# Designing a minibinder against an Enterobacterales N-acetyltransferase domain protein

A surface that mixes strand, helix and proline-rich loop poses a chemical trade-off. A binder must cover the nonpolar patches without stranding the nearby amides and histidines, which lose their water when buried. The target here is an N-acetyltransferase domain-containing protein from Enterobacterales, and the binder has 89 residues. All structures and changes in binding are computed, not measured.

Target sequence: MTDNDGDSPMDERISFHALRMEDDENVRYFNEVYDDAFPDYEQRTREGRGTILRAAPTFRAWVLSYQGRNAGILGGWQVGEWFYIEHFAVDNALRGQGIGKLAMDEINTRFAQVILEIDPPQDTVSRNRLAFYQGRGYVTNGVNHAHPSYKPAYQPHVLEVLSFPRRLTAAEYDAFNQQLQQVVMAEQGL

Starting binder: MTKEEAKKVVKEVLIKDAGFKDPDKIEVVNVTGFTPKSKWGFAFVNYGDKKLLVQLIKKEDFDPKLYKQPFYYRDDYVFLVAKKLIKIN

Predicted starting complex, target first:
Amino acid sequence: MTDNDGDSPMDERISFHALRMEDDENVRYFNEVYDDAFPDYEQRTREGRGTILRAAPTFRAWVLSYQGRNAGILGGWQVGEWFYIEHFAVDNALRGQGIGKLAMDEINTRFAQVILEIDPPQDTVSRNRLAFYQGRGYVTNGVNHAHPSYKPAYQPHVLEVLSFPRRLTAAEYDAFNQQLQQVVMAEQGL
Amino acid sequence: MTKEEAKKVVKEVLIKDAGFKDPDKIEVVNVTGFTPKSKWGFAFVNYGDKKLLVQLIKKEDFDPKLYKQPFYYRDDYVFLVAKKLIKIN
């Protein structure tokens, strides 16, 4: 693969296929990857996922494909001029092939400005995740940030806020956090 | 309620309602999410070498059937106290 970095074939691209509620096959795929990829405390119910797909005007979701094959999912929200990535996962069957890197490169092409959250970098796994995003041009923001729970059984949790291609201003963070509360975490979508 | 008032009330809730015994160990580092349109905010608290999070929910927006954490009523807010947090780098 890497021998052709200067001459990469056309089929190295990640295609983004907008998720529509009437596309039953893609909705099933999205939900299957979603259920597998995220711990329960980070998950909306399947009903909540359906609600935001049908009725939340700023929610966007895609099935990702690579070389004609379903390769993962992306779900997020337009927050002013920033795209907030809520859920991003490569299909477990295809991990270890550099698809995550290719997908993030495409995301950074499609969206001029991106916000995402990661676990605080406290162990090898979380530090590697930070390094992955920093290698794609993301920066830390140094803010105290917590994400509310998706379900009553769980407590809110502290996350590190990353942004591309630059740090958020204090006003931008406050606007993001307000939209997280009022729109992203609206009760009907949980 | 102002950010500084919220820090004071959080400390009082931790001592008087949640039973934290050493007020000198309680440092409310920051409070976020306090705007007129916000449904809830978070207080980031150090207790000695431990970190914890307190969620502040407006009483009018709080449904006790939806939450299983310990919670305490004070003024127009409900305070949900998480007992432990993961250490932050």

Substitutions are always in the binder. Each design is built on and compared with the baseline, the best design so far.

## The binder's loops and strands

The first design is A82K/I86L, both in loop positions. The starting binder has no reliably modelled placement on the target, so neither old residue has known contacts. Relative to the baseline, A82K/I86L makes a poorer predicted binder. It has no dependable placement either, leaving no contacts to explain the loss.

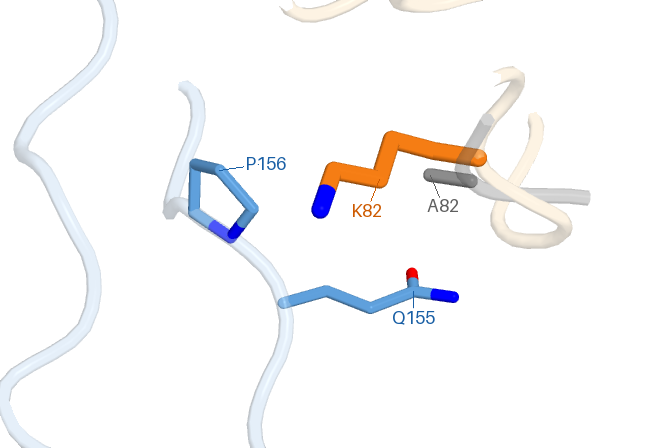
A82K near target Q155 and P156, with the old side chain in gray, the new one in orange and target residues in blue. Throughout, dashed lines are the polar contacts of just the one model drawn; only those that persist from model to model count as bonds in the text.

Y67W/K68G/N89A changes loop residues whose partners are also unknown. Judged against the baseline, its predicted hold on the target is looser. The docking stays uncertain, so the larger ring cannot be weighed against the trimmed side chains.

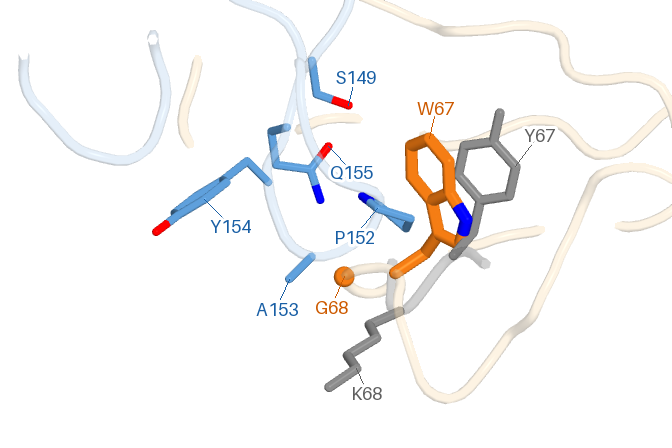
Y67W and K68G with target S149 and P152 through Q155.

F42V/L53M alters binder strands 2 and 3, again without assignable contacts. In predicted binding, the advantage goes to the baseline. Both positions stay nonpolar but change shape, and no trustworthy complex shows whether that is the cause.

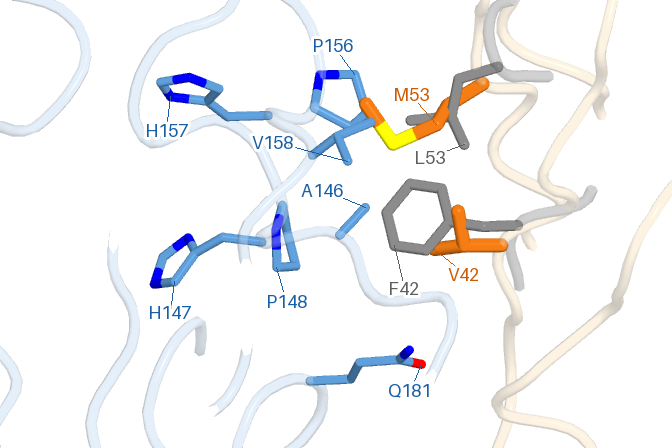
L53M and F42V with target A146, P148, P156 and V158.

F44L/N89T replaces a ring in strand 2 and the binder's last residue, neither with known partners. Introducing the pair is expected to lower binding. Placement is still unresolved, and the starting binder remains the baseline.

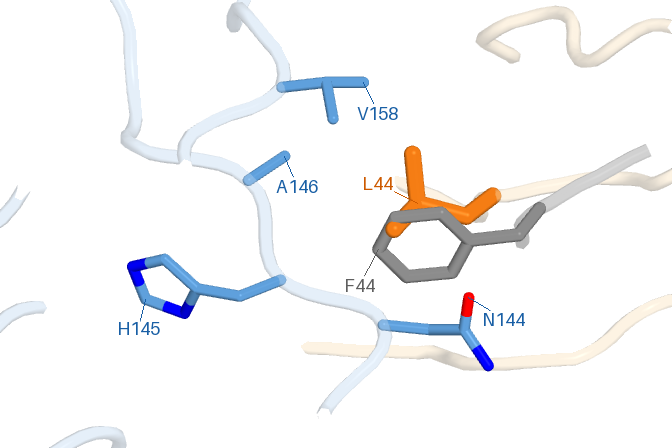
F44L with target N144, H145, A146 and V158.

D61K/D63N replaces two loop aspartates, likewise without established contacts. With these substitutions, the binder is predicted to hold the target more firmly, and this design becomes the baseline. A defined complex now appears, in which binder N63 grazes target E187 and binder K61 has no persistent partner. Removing negative charge near that glutamate may relieve repulsion, though neither substitution is tested alone.

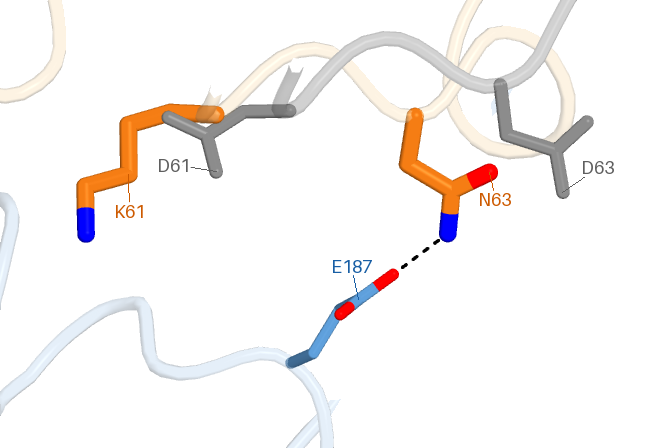
D63N and D61K with target E187.

## The sheet face

In G33T/W40H, the loop glycine lightly touches target N177 and Q181. The tryptophan, in strand 2, rests against target P148 and Q181 and makes a backbone hydrogen bond to Q181. By the model's reckoning, this design is a much weaker binder than the baseline. The defined complex is lost. Histidine may cover the proline poorly, or threonine may crowd the target helix.

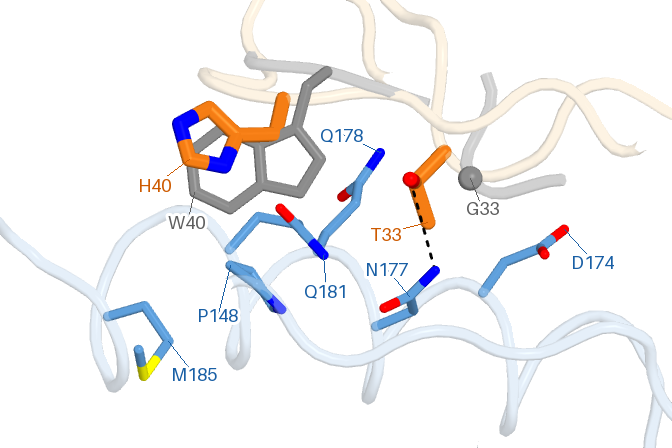
W40H and G33T with target P148, N177, Q181 and M185.

T32H/F42V changes a strand 1 threonine lying against target N144 and a phenylalanine covering target A146, P148 and P156. The pair makes a far poorer predicted binder than the baseline, with no reliable placement. Valine is probably too short to span that nonpolar patch, although the histidine may share the blame.

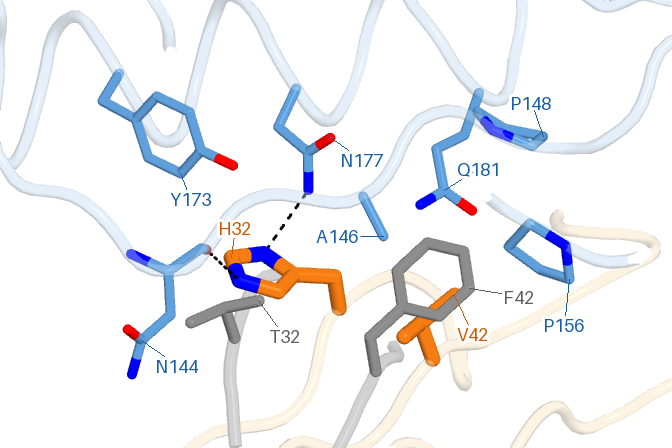
F42V and T32H with target N144, A146, P148 and P156.

F42I/L53V changes the same phenylalanine along with the strand 3 leucine, which contacts target A146, P156 and V158. The modelled hold is far looser than the baseline's, and the docking becomes uncertain. Both replacements are smaller and branch close to the backbone, so nonpolar character without reach seems insufficient.

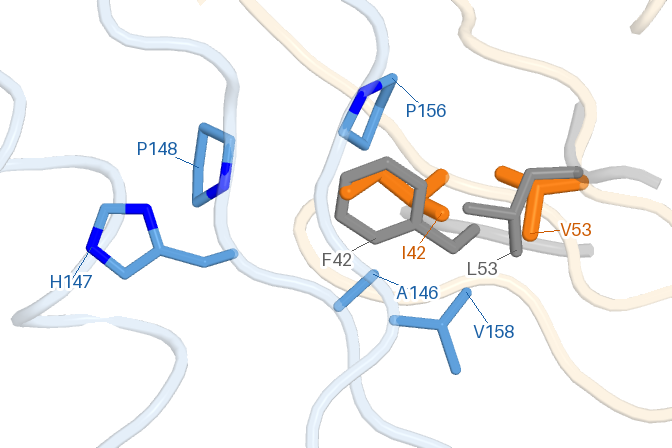
F42I and L53V with target A146, P148, P156 and V158.

## The sheet and its flanking loops

K37Q/K84S replaces two loop lysines. K37 makes a backbone hydrogen bond to target Q182, and K84 skims target Q155. Predicted binding is about a tie, so the baseline stays. Q37 keeps the bond, as suits a main-chain interaction, while S84 grazes target V158 and binder I86 settles against it. Neither charge appears essential.

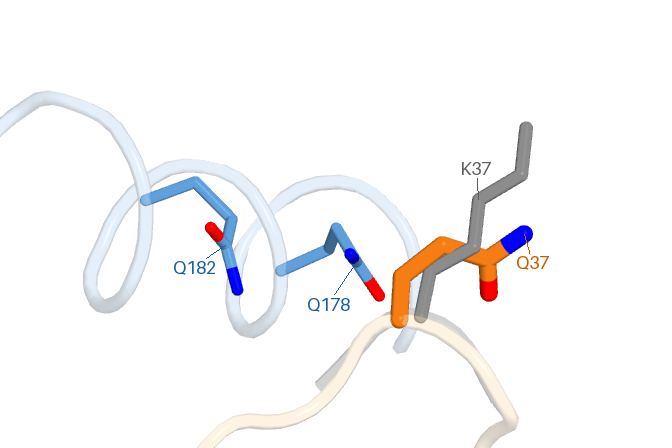
K37Q with target Q178 and Q182.

W40F/L66Q/Y67N changes the tryptophan over target P148 and Q181, a loop leucine against target E187, and a tyrosine brushing target P152. Introducing them is predicted to lower binding. F40 retains the old contacts and, like binder I57, reaches target L190. Binder Q69 gains a hydrogen bond to target Q155. However, Q66 only grazes target P152, N67 has no lasting partner, and binder K39 loses its backbone bond to target Q181. Those losses may outweigh the gains.

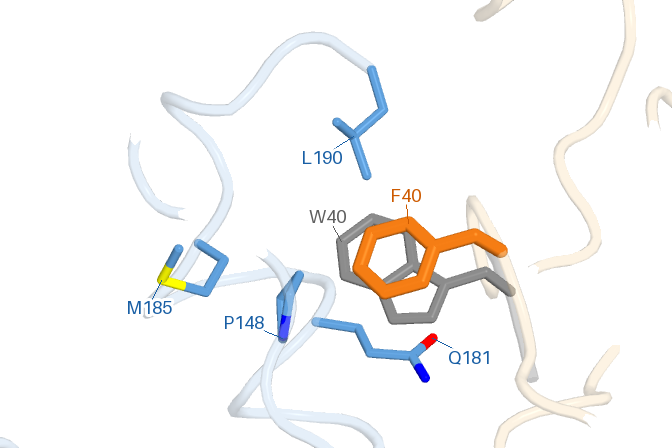
W40F with target P148, Q181, M185 and L190.

In F44Y/K83L, the phenylalanine lies across target N144, H145, A146 and V158, and the loop lysine just reaches target Q155. With this pair, the binder is modelled to hold the target much less firmly, and it loses its defined position. The added hydroxyl may not fit a close-packed spot, but K83L is not ruled out.

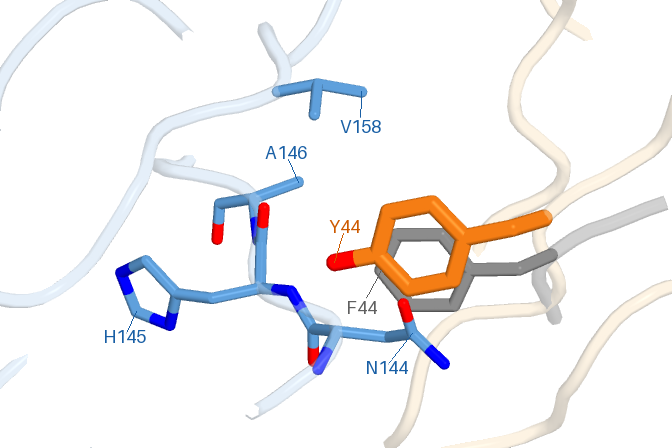
F44Y with target N144, H145, A146 and V158.

L53K/L66M replaces the leucine on target A146, P156 and V158 and the one beside target E187. The model rates this design a far weaker binder than the baseline and cannot place it reliably. Burying a charge against nonpolar side chains is the likelier cause, since methionine is a mild change.

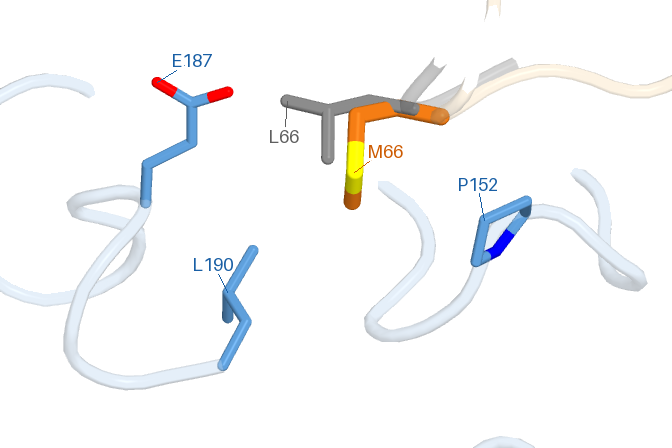
L66M, with the variant laid onto the earlier design's pose, beside target P152, E187 and L190.

G33S/K39H changes the glycine near target N177 and Q181 and the loop lysine whose backbone bonds to Q181. It makes a far poorer predicted binder than the baseline, with uncertain docking. Both designs that give position 33 a side chain fare badly, which hints at tight space, though each carries another substitution.

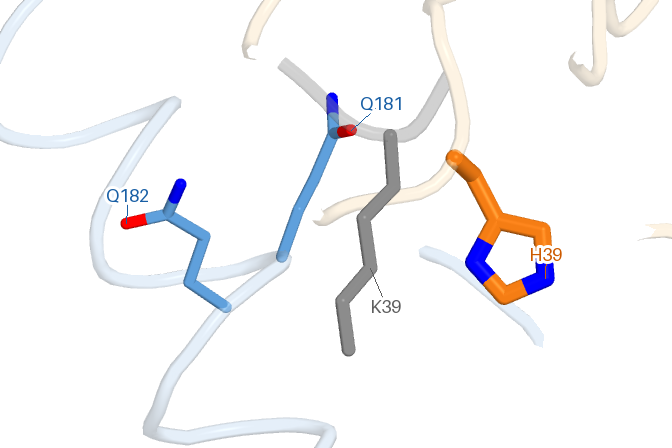
K39H with target Q181 and Q182.

L53V/L66K revisits the leucines that contact the target's A146, P156 and V158 patch and its E187. The computed hold is looser than the baseline's. V53 only grazes V158, K66 still lies against E187, and binder Q69 bonds to the backbone of target Y154. Lost nonpolar packing at 53 probably accounts for the decline.

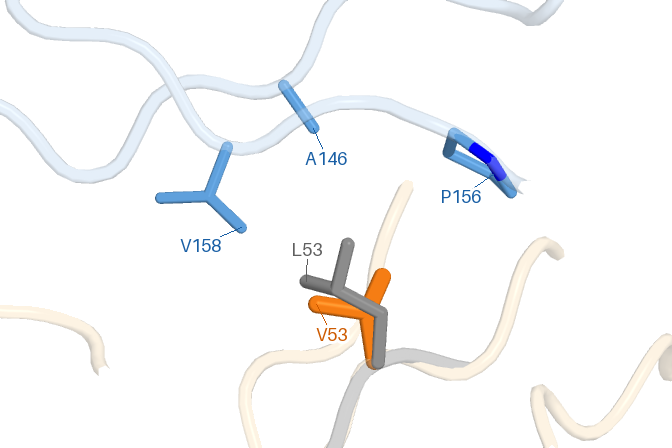
L53V with target A146, P156 and V158.

T32I/A82V enlarges the threonine on target N144 and a loop alanine that skims target Q155. Predicted binding is roughly level, and the baseline is kept. I32 shifts to target H145, V82 meets target Q155 and P156, and binder L66 gains target P152. Binder K39 loses its bond to target Q181, and binder L53 leaves target V158, so gains and losses may cancel.

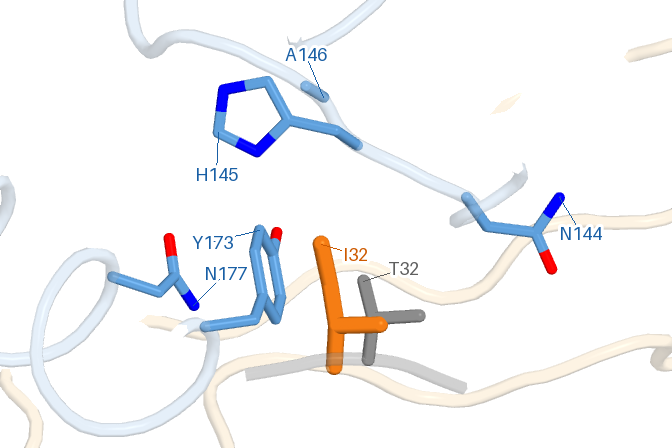
T32I with target N144, H145, Y173 and N177.

## Around the target's helix and tail

W40Y/Y67R/A82S replaces the tryptophan on target P148 and Q181 and the loop residues lightly touching target P152 and Q155. Introducing them is expected to raise binding, and this design becomes the baseline. Y40 keeps the old contacts and adds target L190. R67 lies along L190 and hydrogen-bonds to the backbone of target G189, while S82 bonds to target Q155.

Elsewhere, binder K39 packs against L190, binder N63 forms a backbone-to-backbone bond with it, and binder L66 meets target P152. Bonds from binder N30 to target N144 and from binder K37 to target Q182 disappear. A better grip on the tail plausibly explains the gain, but Y40 cannot take the credit alone, since F40 also reaches L190 in a design that loses ground.

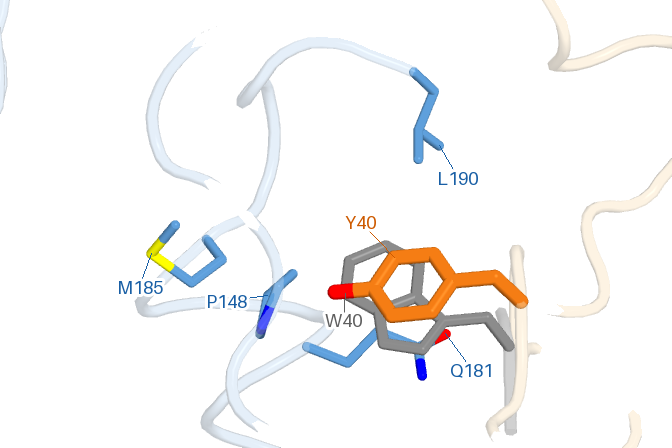
W40Y with target P148, Q181, M185 and L190.

G41A/K61Y changes a strand 2 glycine with no regular target partner and a loop lysine that now grazes target L190. With these substitutions, the binder is predicted to hold the target more firmly, so they are kept. A41 still has no partner, Y61 only grazes L190, and binder K39 loses a bond to the backbone of target A186. The contacts do not explain the gain, though alanine might steady the strand.

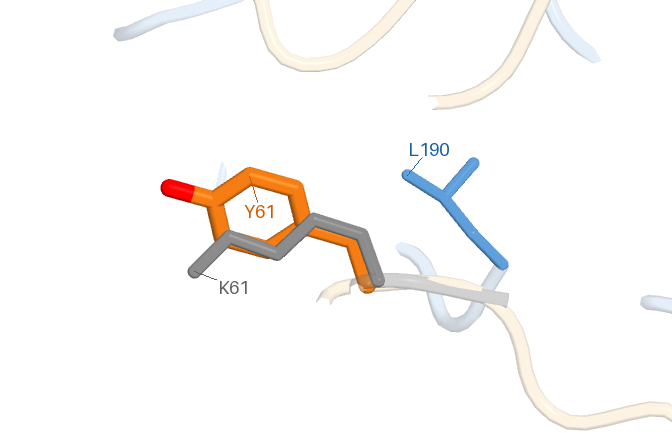
K61Y with target L190.

## What the target wants

The best design overall carries W40Y/G41A/D61Y/D63N/Y67R/A82S. It is predicted to bind far better than the starting binder, through a confidently modelled interface.

Final binder: MTKEEAKKVVKEVLIKDAGFKDPDKIEVVNVTGFTPKSKYAFAFVNYGDKKLLVQLIKKEYFNPKLRKQPFYYRDDYVFLVSKKLIKIN

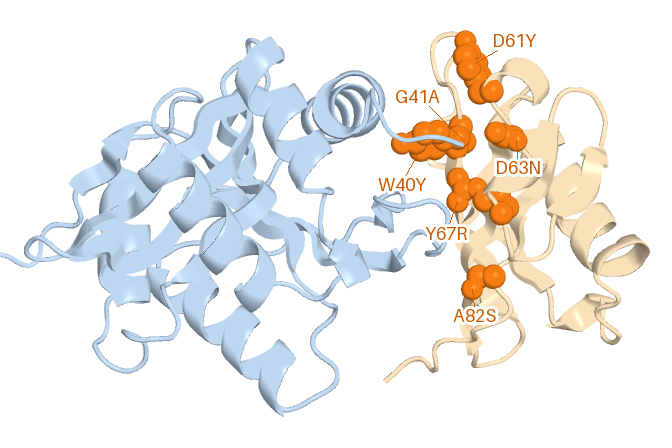
The final complex, with the target in pale blue, the binder in pale orange and side chains that differ from the start as orange spheres.

The predictions favor a nonpolar sheet face over target A146, P148, P156 and V158, with phenylalanines at binder 42 and 44 and leucine at 53. They also favor tyrosine at binder 40, covering target P148, Q181 and L190, with the backbones of binder 39 and 40 bonded to Q181.

Around that core, the favored arrangement surrounds target L190 with binder K39, Y40, I57 and R67 and pins its backbone with binder N63. Binder L66 covers target P152 and G189. Polar side chains suit the rim, where binder S82 and Q69 meet target Q155 and binder N89 meets target Q122.

The predictions argue against aspartates at binder 61 and 63, smaller side chains at 42 and 53, a charge at 53, histidine at 40, and replacing G33 or F44. These substitutions always come in combination, so each caution is an inference.